Target, a FAS1-like dehydratase domain-containing protein from Sphingomonadales: MTMQAMPDDLADWIGVLLITSDAAAVVEHGAIQGFAAAIEDGNPLYWDEQAAKPITGGIIAPPALLSAWTRPDRWSPAAVSVARPLELHFRLKERLGYPNAIVASASTEYLEPARPGDRICAEQQLAQLGPVVETRLGKGRYWTLLVHYRRDDGELLGTESLTFFGYGKKAR

Starting binder, a 114-residue nanobody: QVQLVETGGGLVQPGGSLRLSCTASGFKLRNYATTWYRQAPGKQRELVAVIGPLGGNTNYTDSVRGRFTISRDNTKNMVYLQMNSLKPEDTAVYYCNVVATDSWGQGTQVTVSS

Here is the predicted structure of the unmutated complex.
């Protein structure tokens, strides 16, 4: 069975930085402490400047918050169309015509902590686009995105790798 | 409303040059990689060049490498394709597009003939 050829541009997207976000907010103490309190994490690196100074040079954000700093507000009075978290995933899903997708795997490599005062952007790239395969969920394709979280001074703070499986017939 | 408009096409002799322009309304090009495509009569649309959102990370299809240069001016919300040493094989309608949109403009016709 012959499938319609994918546009050549999908092959040429592999390994290219495709979408970047603007920093949504400055990393701040209140957000760090609010998160740490919500999960009952008493790590002094999040709470106590004096304890943190000799170890990390000051307060740091928990690594688990890394992606949160780039998430735009759901609404703002001056909202303009901006790139959303995982926008590349949703564009690929739409362009490939799959109504369903699941996360097949996810991992994050942390390199440098975010700190109060940092501005962070997310840089999205397509790392891999697999062929059509048959699975118990049906025919579909895998694709892997990399999200690089970078401070506005150029420092790479971490990289998230997300592999999706898109499947199903396009809804009417 | 998101729109992309291509300009700068025309008729040129082999060996000549043209500069194509792509402008966007309704969104900022700086957040997206932007691509030039071309479509010759009876053929599929093919990628010509890509430029990353930060102005680097350029790439070209082999048949234009060294002759075409993609560039951007984010302050003007524009992307360009400088085409030098044009050949009859470059005759096509040229389109710009961004990875995050499925919309296509009318394109701009480039015709290279002796």
């Amino acid at each position: 069975m012959t499938m319609q050829a994918m546009p050549d541009d999908l092959a040429d997207w592999i390994g290219v930085l495709l979408i970047t976000s603007d920093a949504a907010a400055v990393v701040e103490h209140g957000a760090i402490q609010g998160f740490a309190a919500a999960i009952e994490d008493g790590n002094p690196l999040y709470w106590d400047e004096q304890a943190a100074k000799p170890i990390t040079g000051g307060i740091i954000a928990p690594p688990a918050l890394l992606s949160a700093w780039t998430r735009p507000d759901r609404w703002s009075p001056a909202a303009v169309s901006v790139a959303r978290p995982l926008e590349l995933h949703f564009r690929l899903k739409e362009r490939l015509g799959y109504p369903n997708a699941i996360v097949a795997s996810a991992s994050t490599e942390y390199l440098e902590p975010a700190r109060p005062g940092d501005r962070i952007c997310a840089e999205q790239q397509l790392a891999q686009l697999g062929p059509v395969v048959e699975t118990r969920l049906g025919k579909g394709r895998y694709w892997t995105l990399l999200v690089h979280y970078r401070r506005d001074d150029g420092e790479l703070l971490g990289t998230e790798s997300l592999t999706f499986f898109g499947y199903g017939k396009k809804a009417r | 409303q998101v729109q992309l408009v291509e300009t700068g096409g025309g008729l040129v002799q082999p060996g000549g040059s043209l500069r194509l322009s792509c402008t966007a309304s309704g969104f900022k090009l700086r957040n997206y990689a932007t691509t030039w495509y071309r479509q010759a009569p009876g053929k599929q649309r093919e990628l010509v060049a890509v430029i990353g959102p930060l102005g680097g990370n350029t790439n070209y299809t082999d048949s234009v490498r060294g002759r075409f240069t993609i560039s951007r001016d984010n302050t003007k919300n524009m992307v360009y394709l400088q085409m030098n040493s044009l050949k009859p094989e470059d005759t096509a309608v040229y389109y710009c597009n961004v990875v995050a949109t499925d919309s296509w403009g009318q394109g701009t016709q480039v015709t290279v003939s002796s």

The site centres on a short target strand, Leu18 to Thr20, with adjoining loops and helices. The binder's CDR1 pairs with this strand through backbone hydrogen bonds, and CDR2 rests beside it. CDR3 meets the target's Trp13, Leu18, Ile19 and Arg91, while the framework reaches its Asp9 and Asp12.

Numbering is sequential along each chain rather than by an antibody scheme. All structures and outcomes here are computed, not measured. Each step modifies the parent, meaning the best design so far.

## Step 1: Arg30Lys

With Arg30Lys in CDR1, the binder is predicted to perform like the parent. Both side chains form a salt bridge with target Asp22, suggesting that either positive group serves. The parent keeps Arg30.

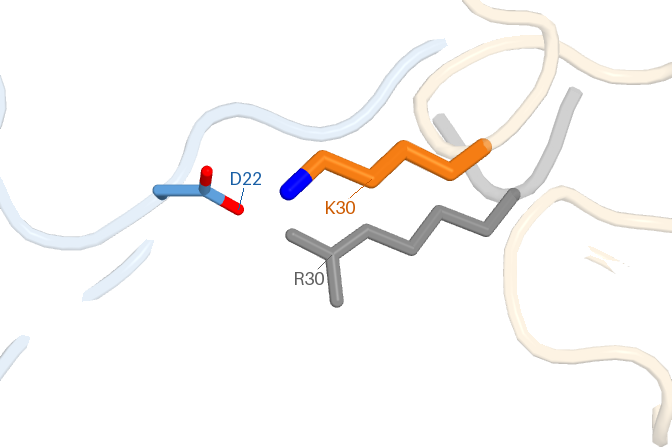
Arg30Lys beside target Asp22, with the old side chain in gray, the new one in orange and the target in blue. In every panel, a dashed line is a polar contact in that particular model; only those that persist from model to model count as bonds in the text.

## Step 2: Asn31Asp + Val99Trp

For Asn31Asp + Val99Trp, predicted binding deteriorates sharply, and the parent stays. No reliable pose emerges, so the old contacts are the only guide. Binder Asn31 hydrogen-bonds to target Thr20 and Asp22, and an aspartate might repel the latter. In CDR3, tryptophan might crowd the space Val99 occupies against target Trp13, Leu18 and Ile19.

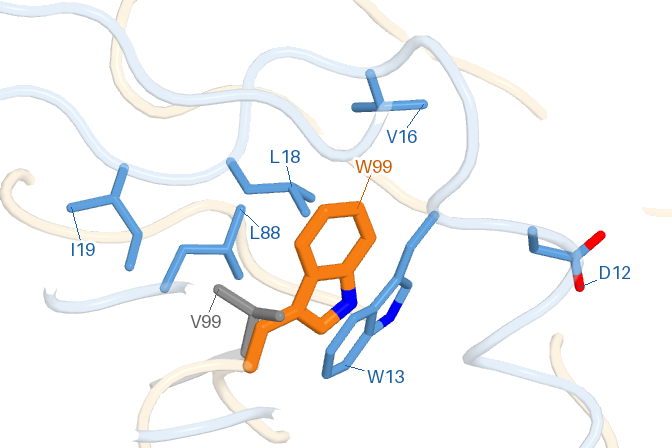
Val99Trp laid onto the parent's pose, near target Trp13, Leu18 and Ile19.

## Step 3: Gly26Leu + Tyr32Phe

Gly26Leu + Tyr32Phe in CDR1 makes little difference to expected binding. Position 26 only grazes the target with either residue. Phe32 preserves tyrosine's packing against target Ile19 and Glu87 and adds Ala83 and Arg91, so the hydroxyl appears dispensable here. Neither substitution is kept.

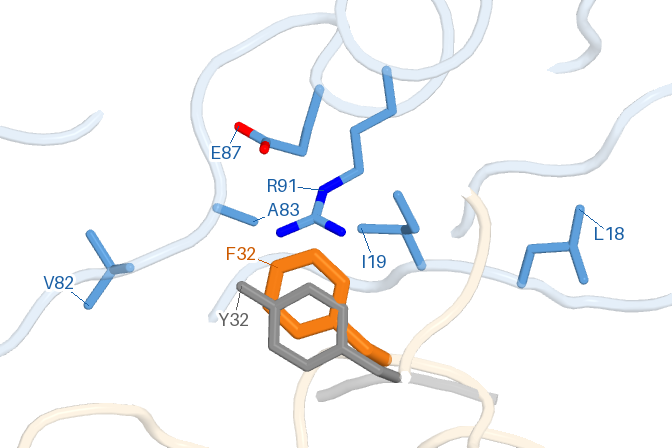
Tyr32Phe among target Ile19, Ala83, Glu87 and Arg91.

## Step 4: Val99Leu

With Val99Leu, the binder is predicted to outperform the parent. Leucine still lies against target Trp13 and Leu18 but loses Ile19. Its longer side chain may fit this hydrophobic patch better, though the contacts alone do not explain the gain. Leu99 is carried forward.

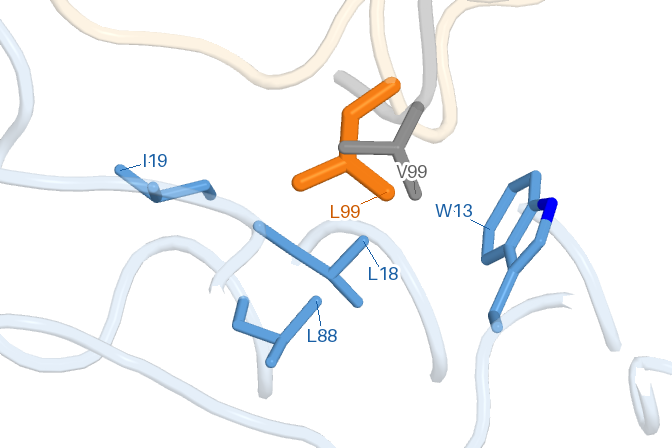
Val99Leu with target Trp13, Leu18, Ile19 and Leu88.

## Step 5: Asn31Leu + Leu99Val

For Asn31Leu + Leu99Val, modelled binding deteriorates greatly. Leu31 keeps the backbone pairing with target Thr20 and touches Ser21 and Val82, but loses asparagine's other hydrogen bonds to Thr20 and Asp22. Val99 regains target Ile19 and makes a backbone hydrogen bond to Arg91. Since that reversion merely undoes the previous step, losing the amide at 31 probably adds to the damage. The parent stays.

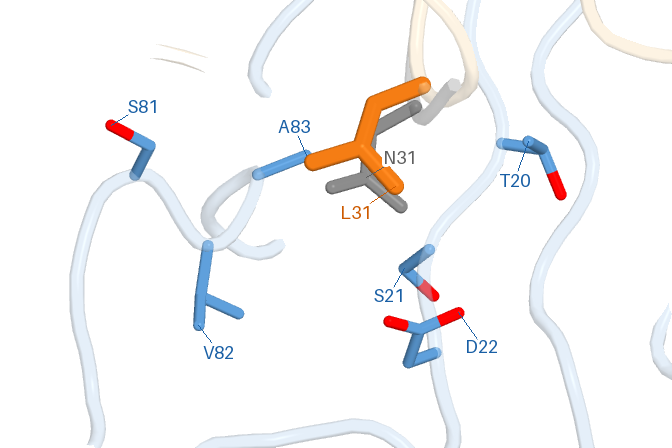
Asn31Leu near target Thr20, Ser21, Asp22 and Val82.

## Step 6: Asn57Gln + Ala100Arg

Asn57Gln + Ala100Arg strengthens predicted binding, and both substitutions enter the parent. In CDR2, Asn57 brushes target Leu17, whereas Gln57 has no stable contact. In CDR3, Arg100 lies against target Arg91, which alanine only skims in the parent. Arginines can stack despite their like charges.

Elsewhere, binder Thr35 meets target Trp13, and binder Asn97 meets target Met6. Leu99 leaves target Trp13 and Leu18 for Arg91 and a backbone hydrogen bond to Arg95. The gain may reflect this wider rearrangement and cannot be assigned to either substitution alone.

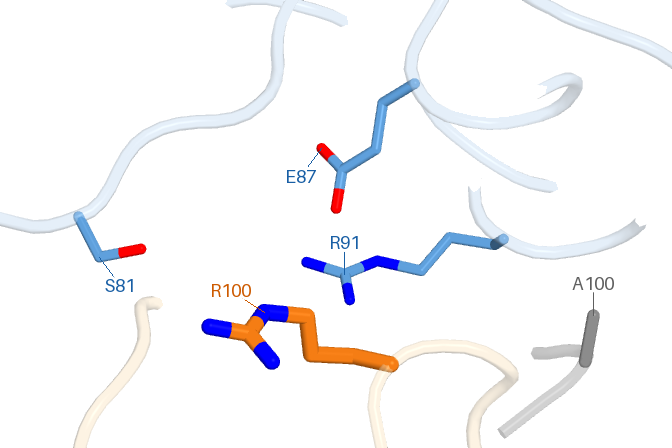
Ala100Arg near target Glu87 and Arg91, with the old binder laid onto the new pose.

## Step 7: Leu99Val + Arg100Ala

With Leu99Val + Arg100Ala, the binder is expected to underperform the parent. Val99 returns to the hydrophobic patch and Ala100 touches target Arg91, but binder Asn97 loses target Met6, and binder Thr101 loses its backbone hydrogen bond to target Arg95. Gln57 apparently cannot sustain the gains alone, and the parent stands.

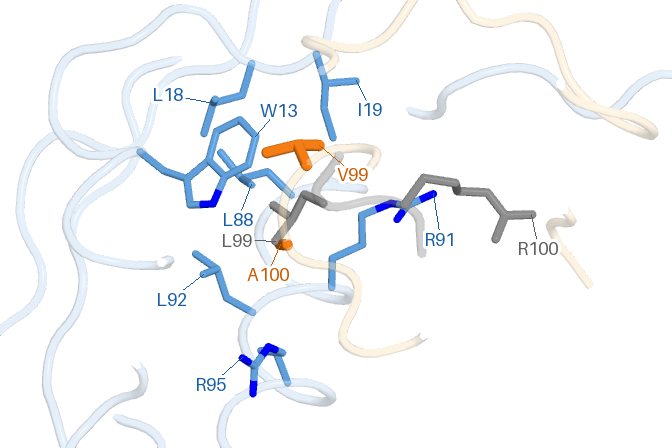
Leu99Val + Arg100Ala with target Trp13, Leu18, Ile19, Arg91 and Arg95.

## Step 8: Thr101Ser

For Thr101Ser in CDR3, computed binding deteriorates. Positions 99 and 101 both lose backbone hydrogen bonds to target Arg95, and binder Thr35 leaves target Trp13. New contacts elsewhere with target Met3, Met6 and Arg95 do not appear to compensate. Threonine stays; its methyl group may help shape the loop.

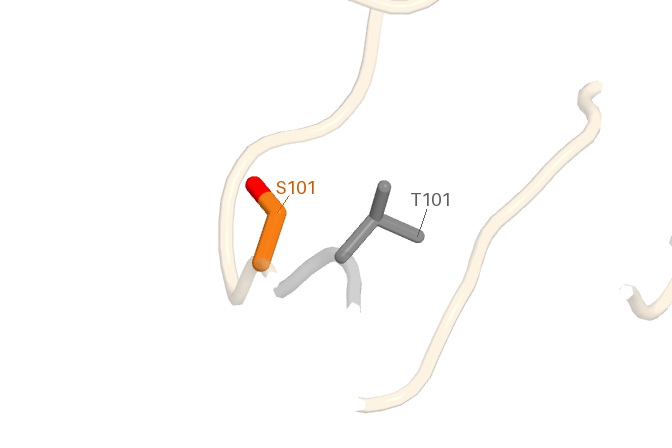
Thr101Ser, with no target residue close enough to draw.

## Step 9: Asn31Gly + Gly52Ile

Asn31Gly + Gly52Ile makes predicted binding far worse and is discarded. Without a dependable pose, any explanation is tentative. Gly31 removes the amide that hydrogen-bonds to the target, while Ile52 adds CDR2 bulk where glycine just reaches target Leu17.

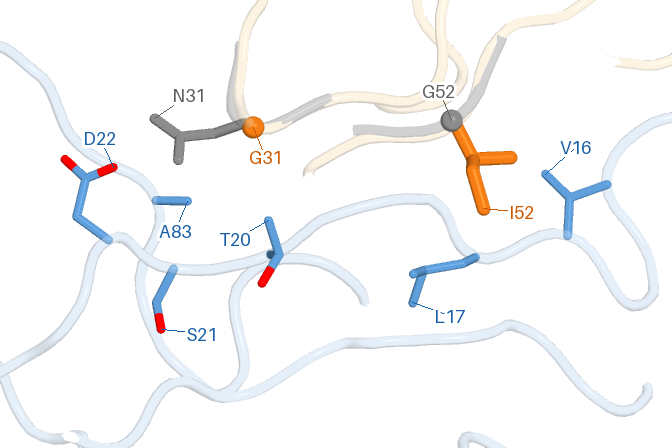
Asn31Gly + Gly52Ile laid onto the parent's pose, near target Leu17, Thr20 and Asp22.

## Step 10: Tyr32His + Ala33Leu

With Tyr32His + Ala33Leu, the binder is predicted to fall far below the parent, which stays. The variant's placement is uncertain. Histidine may not reproduce Tyr32's packing against target Ile19 and hydrogen bond to Glu87. Leucine may be too large where Ala33 pairs its backbone with target Leu18.

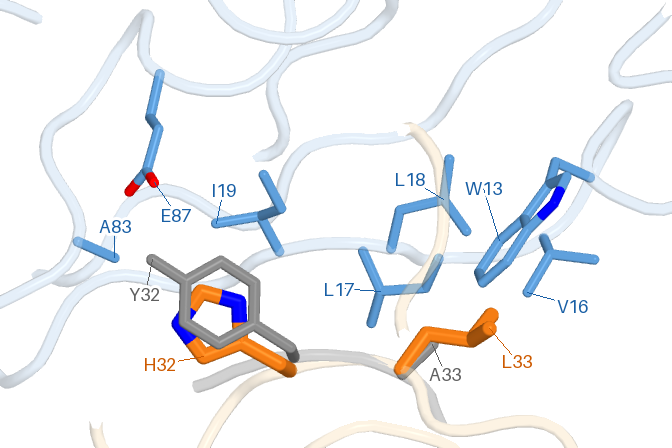
Tyr32His + Ala33Leu laid onto the parent's pose, beside target Leu18, Ile19 and Glu87.

## Step 11: Leu99Tyr + Asp102Pro

For Leu99Tyr + Asp102Pro, expected binding deteriorates severely, with no convincing pose. Tyrosine may overfill the space beside target Arg91. Proline removes a negative charge near target Glu94, but could distort the CDR3 backbone that engages target Arg95. Neither is kept.

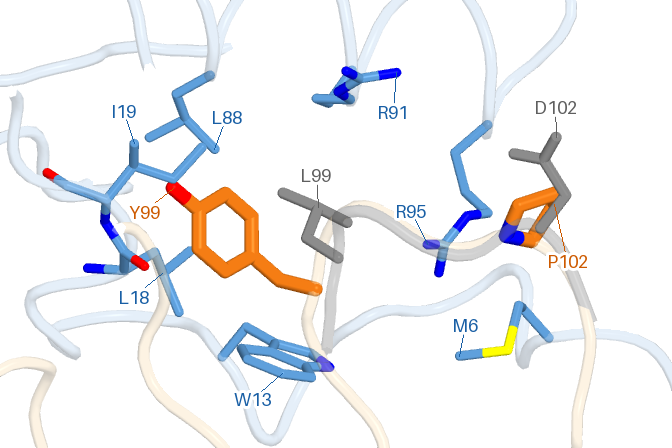
Leu99Tyr + Asp102Pro laid onto the parent's pose, near target Trp13, Arg91 and Arg95.

## Step 12: Arg100Asp

Arg100Asp makes modelled binding much worse, although aspartate replaces a like-charge pairing with salt bridges to target Arg91 and Arg95. The pose shifts: Leu99 regains the hydrophobic patch, while binder Thr35, Leu54 and Asn97 lose target Trp13, Thr20 and Met6, respectively. Matching charges locally seems to cost the wider fit, and Arg100 stays.

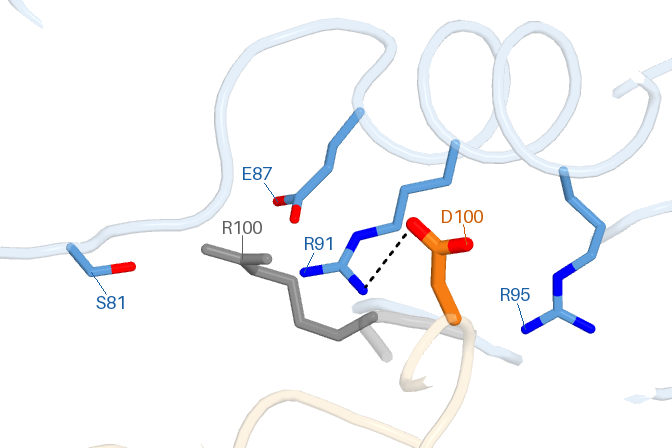
Arg100Asp with target Glu87, Arg91 and Arg95.

## Step 13: Thr101Ala

With Thr101Ala, the binder is predicted to roughly match the parent. Position 101 loses its backbone hydrogen bond to target Arg95, binder Tyr37 its hydrogen bond to target Asp12, and binder Arg100 its packing with target Arg91. New Leu99 contacts with target Leu18 and Arg95 may offset these losses. Thr101 remains.

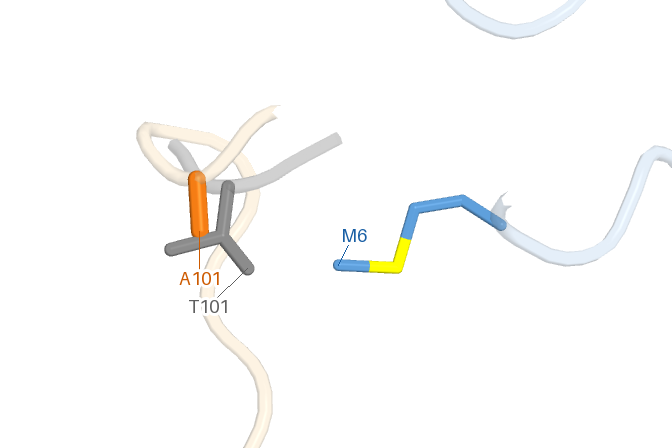
Thr101Ala near target Met6.

## Step 14: Thr101Asn

For Thr101Asn, predicted binding deteriorates, so the parent is retained. The pose shifts, positions 99 and 101 lose their backbone hydrogen bonds to target Arg95, and binder Thr35 and Tyr37 each lose a contact. Since alanine is tolerated, a missing methyl branch cannot be the whole explanation. Serine and asparagine may favor other loop conformations.

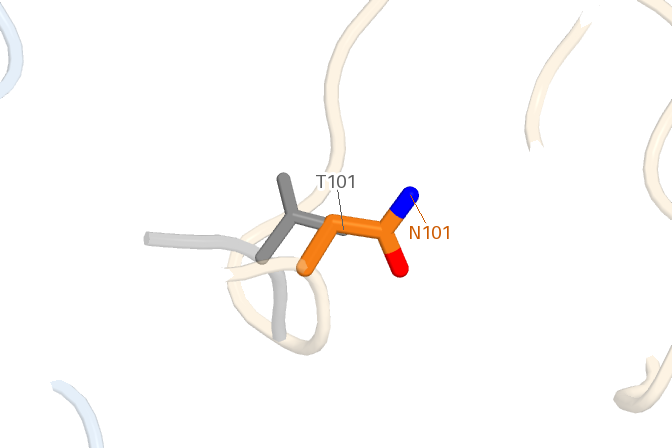
Thr101Asn, with no target residue near enough to show.

## Step 15: Val50Leu + Leu99Ile

Val50Leu + Leu99Ile improves computed binding, and both are carried forward. In CDR2, Leu50 settles against target Val16, which the shorter valine hardly reaches. Ile99 adds target Trp13 and Ile19 while keeping Arg91 and the backbone hydrogen bond to Arg95. Binder Asn97 also meets target Trp13. Fuller hydrophobic packing is a plausible cause, though each substitution's share is unknown.

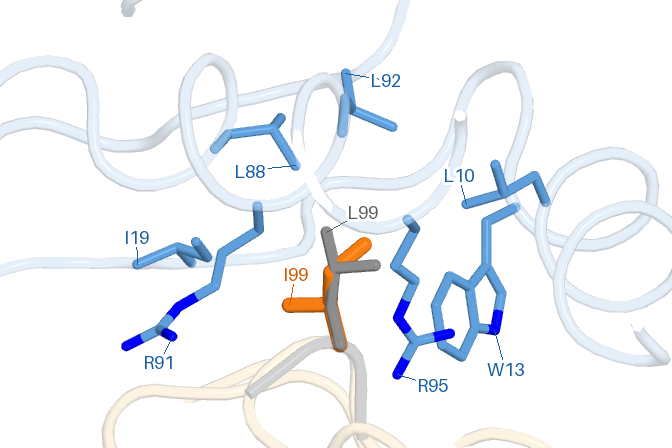
Leu99Ile among target Trp13, Ile19, Arg91 and Arg95.

## Step 16: Leu54Trp

With Leu54Trp in CDR2, the binder is expected to perform like the parent. Tryptophan keeps leucine's contact with target Thr20 and extends to Asp22, but covering more of this polar edge seems to offer little. Leu54 stays.

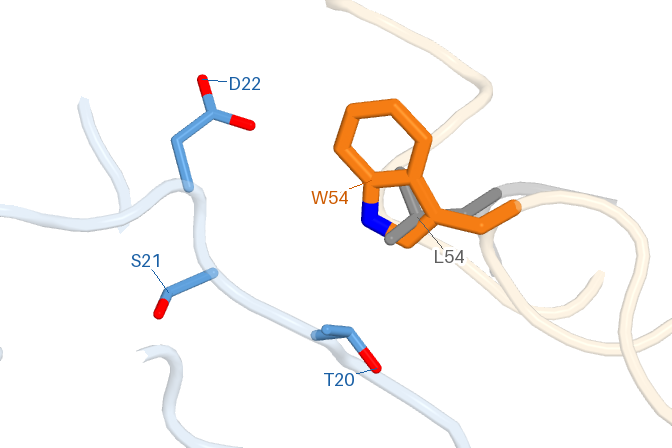
Leu54Trp beside target Thr20, Ser21 and Asp22.

## The resulting design

The best design carries Val50Leu + Asn57Gln + Val99Ile + Ala100Arg. It is predicted to bind far better than the starting nanobody, with a confidently modelled interface.

Its sequence: QVQLVETGGGLVQPGGSLRLSCTASGFKLRNYATTWYRQAPGKQRELVALIGPLGGQTNYTDSVRGRFTISRDNTKNMVYLQMNSLKPEDTAVYYCNVIRTDSWGQGTQVTVSS

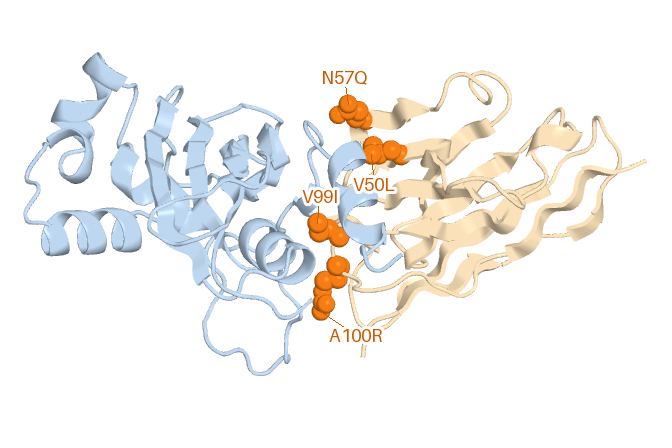
The whole complex, with the target in pale blue, the binder in pale orange and the substituted side chains as orange spheres.

The predictions favor a CDR1 paired with the target strand, with asparagine at 31, tyrosine or phenylalanine at 32, alanine at 33, and a positive residue at 30 facing target Asp22. They also favor medium-sized aliphatic side chains: Ile99 against target Trp13 and Ile19, together with Leu50 against target Val16. In the rest of CDR3, they prefer Arg100 alongside target Arg91, threonine or alanine at 101, and a backbone placed to engage target Arg95.

They argue against aspartate at 100 and serine or asparagine at 101. Replacing Asn31 or putting an aromatic residue at 99 repeatedly accompanies large predicted losses, though always with a second substitution. His32, Leu33, Ile52 and Pro102 are suspect with the same caveat. A new contact appears most useful when the strand pairing and surrounding packing survive it.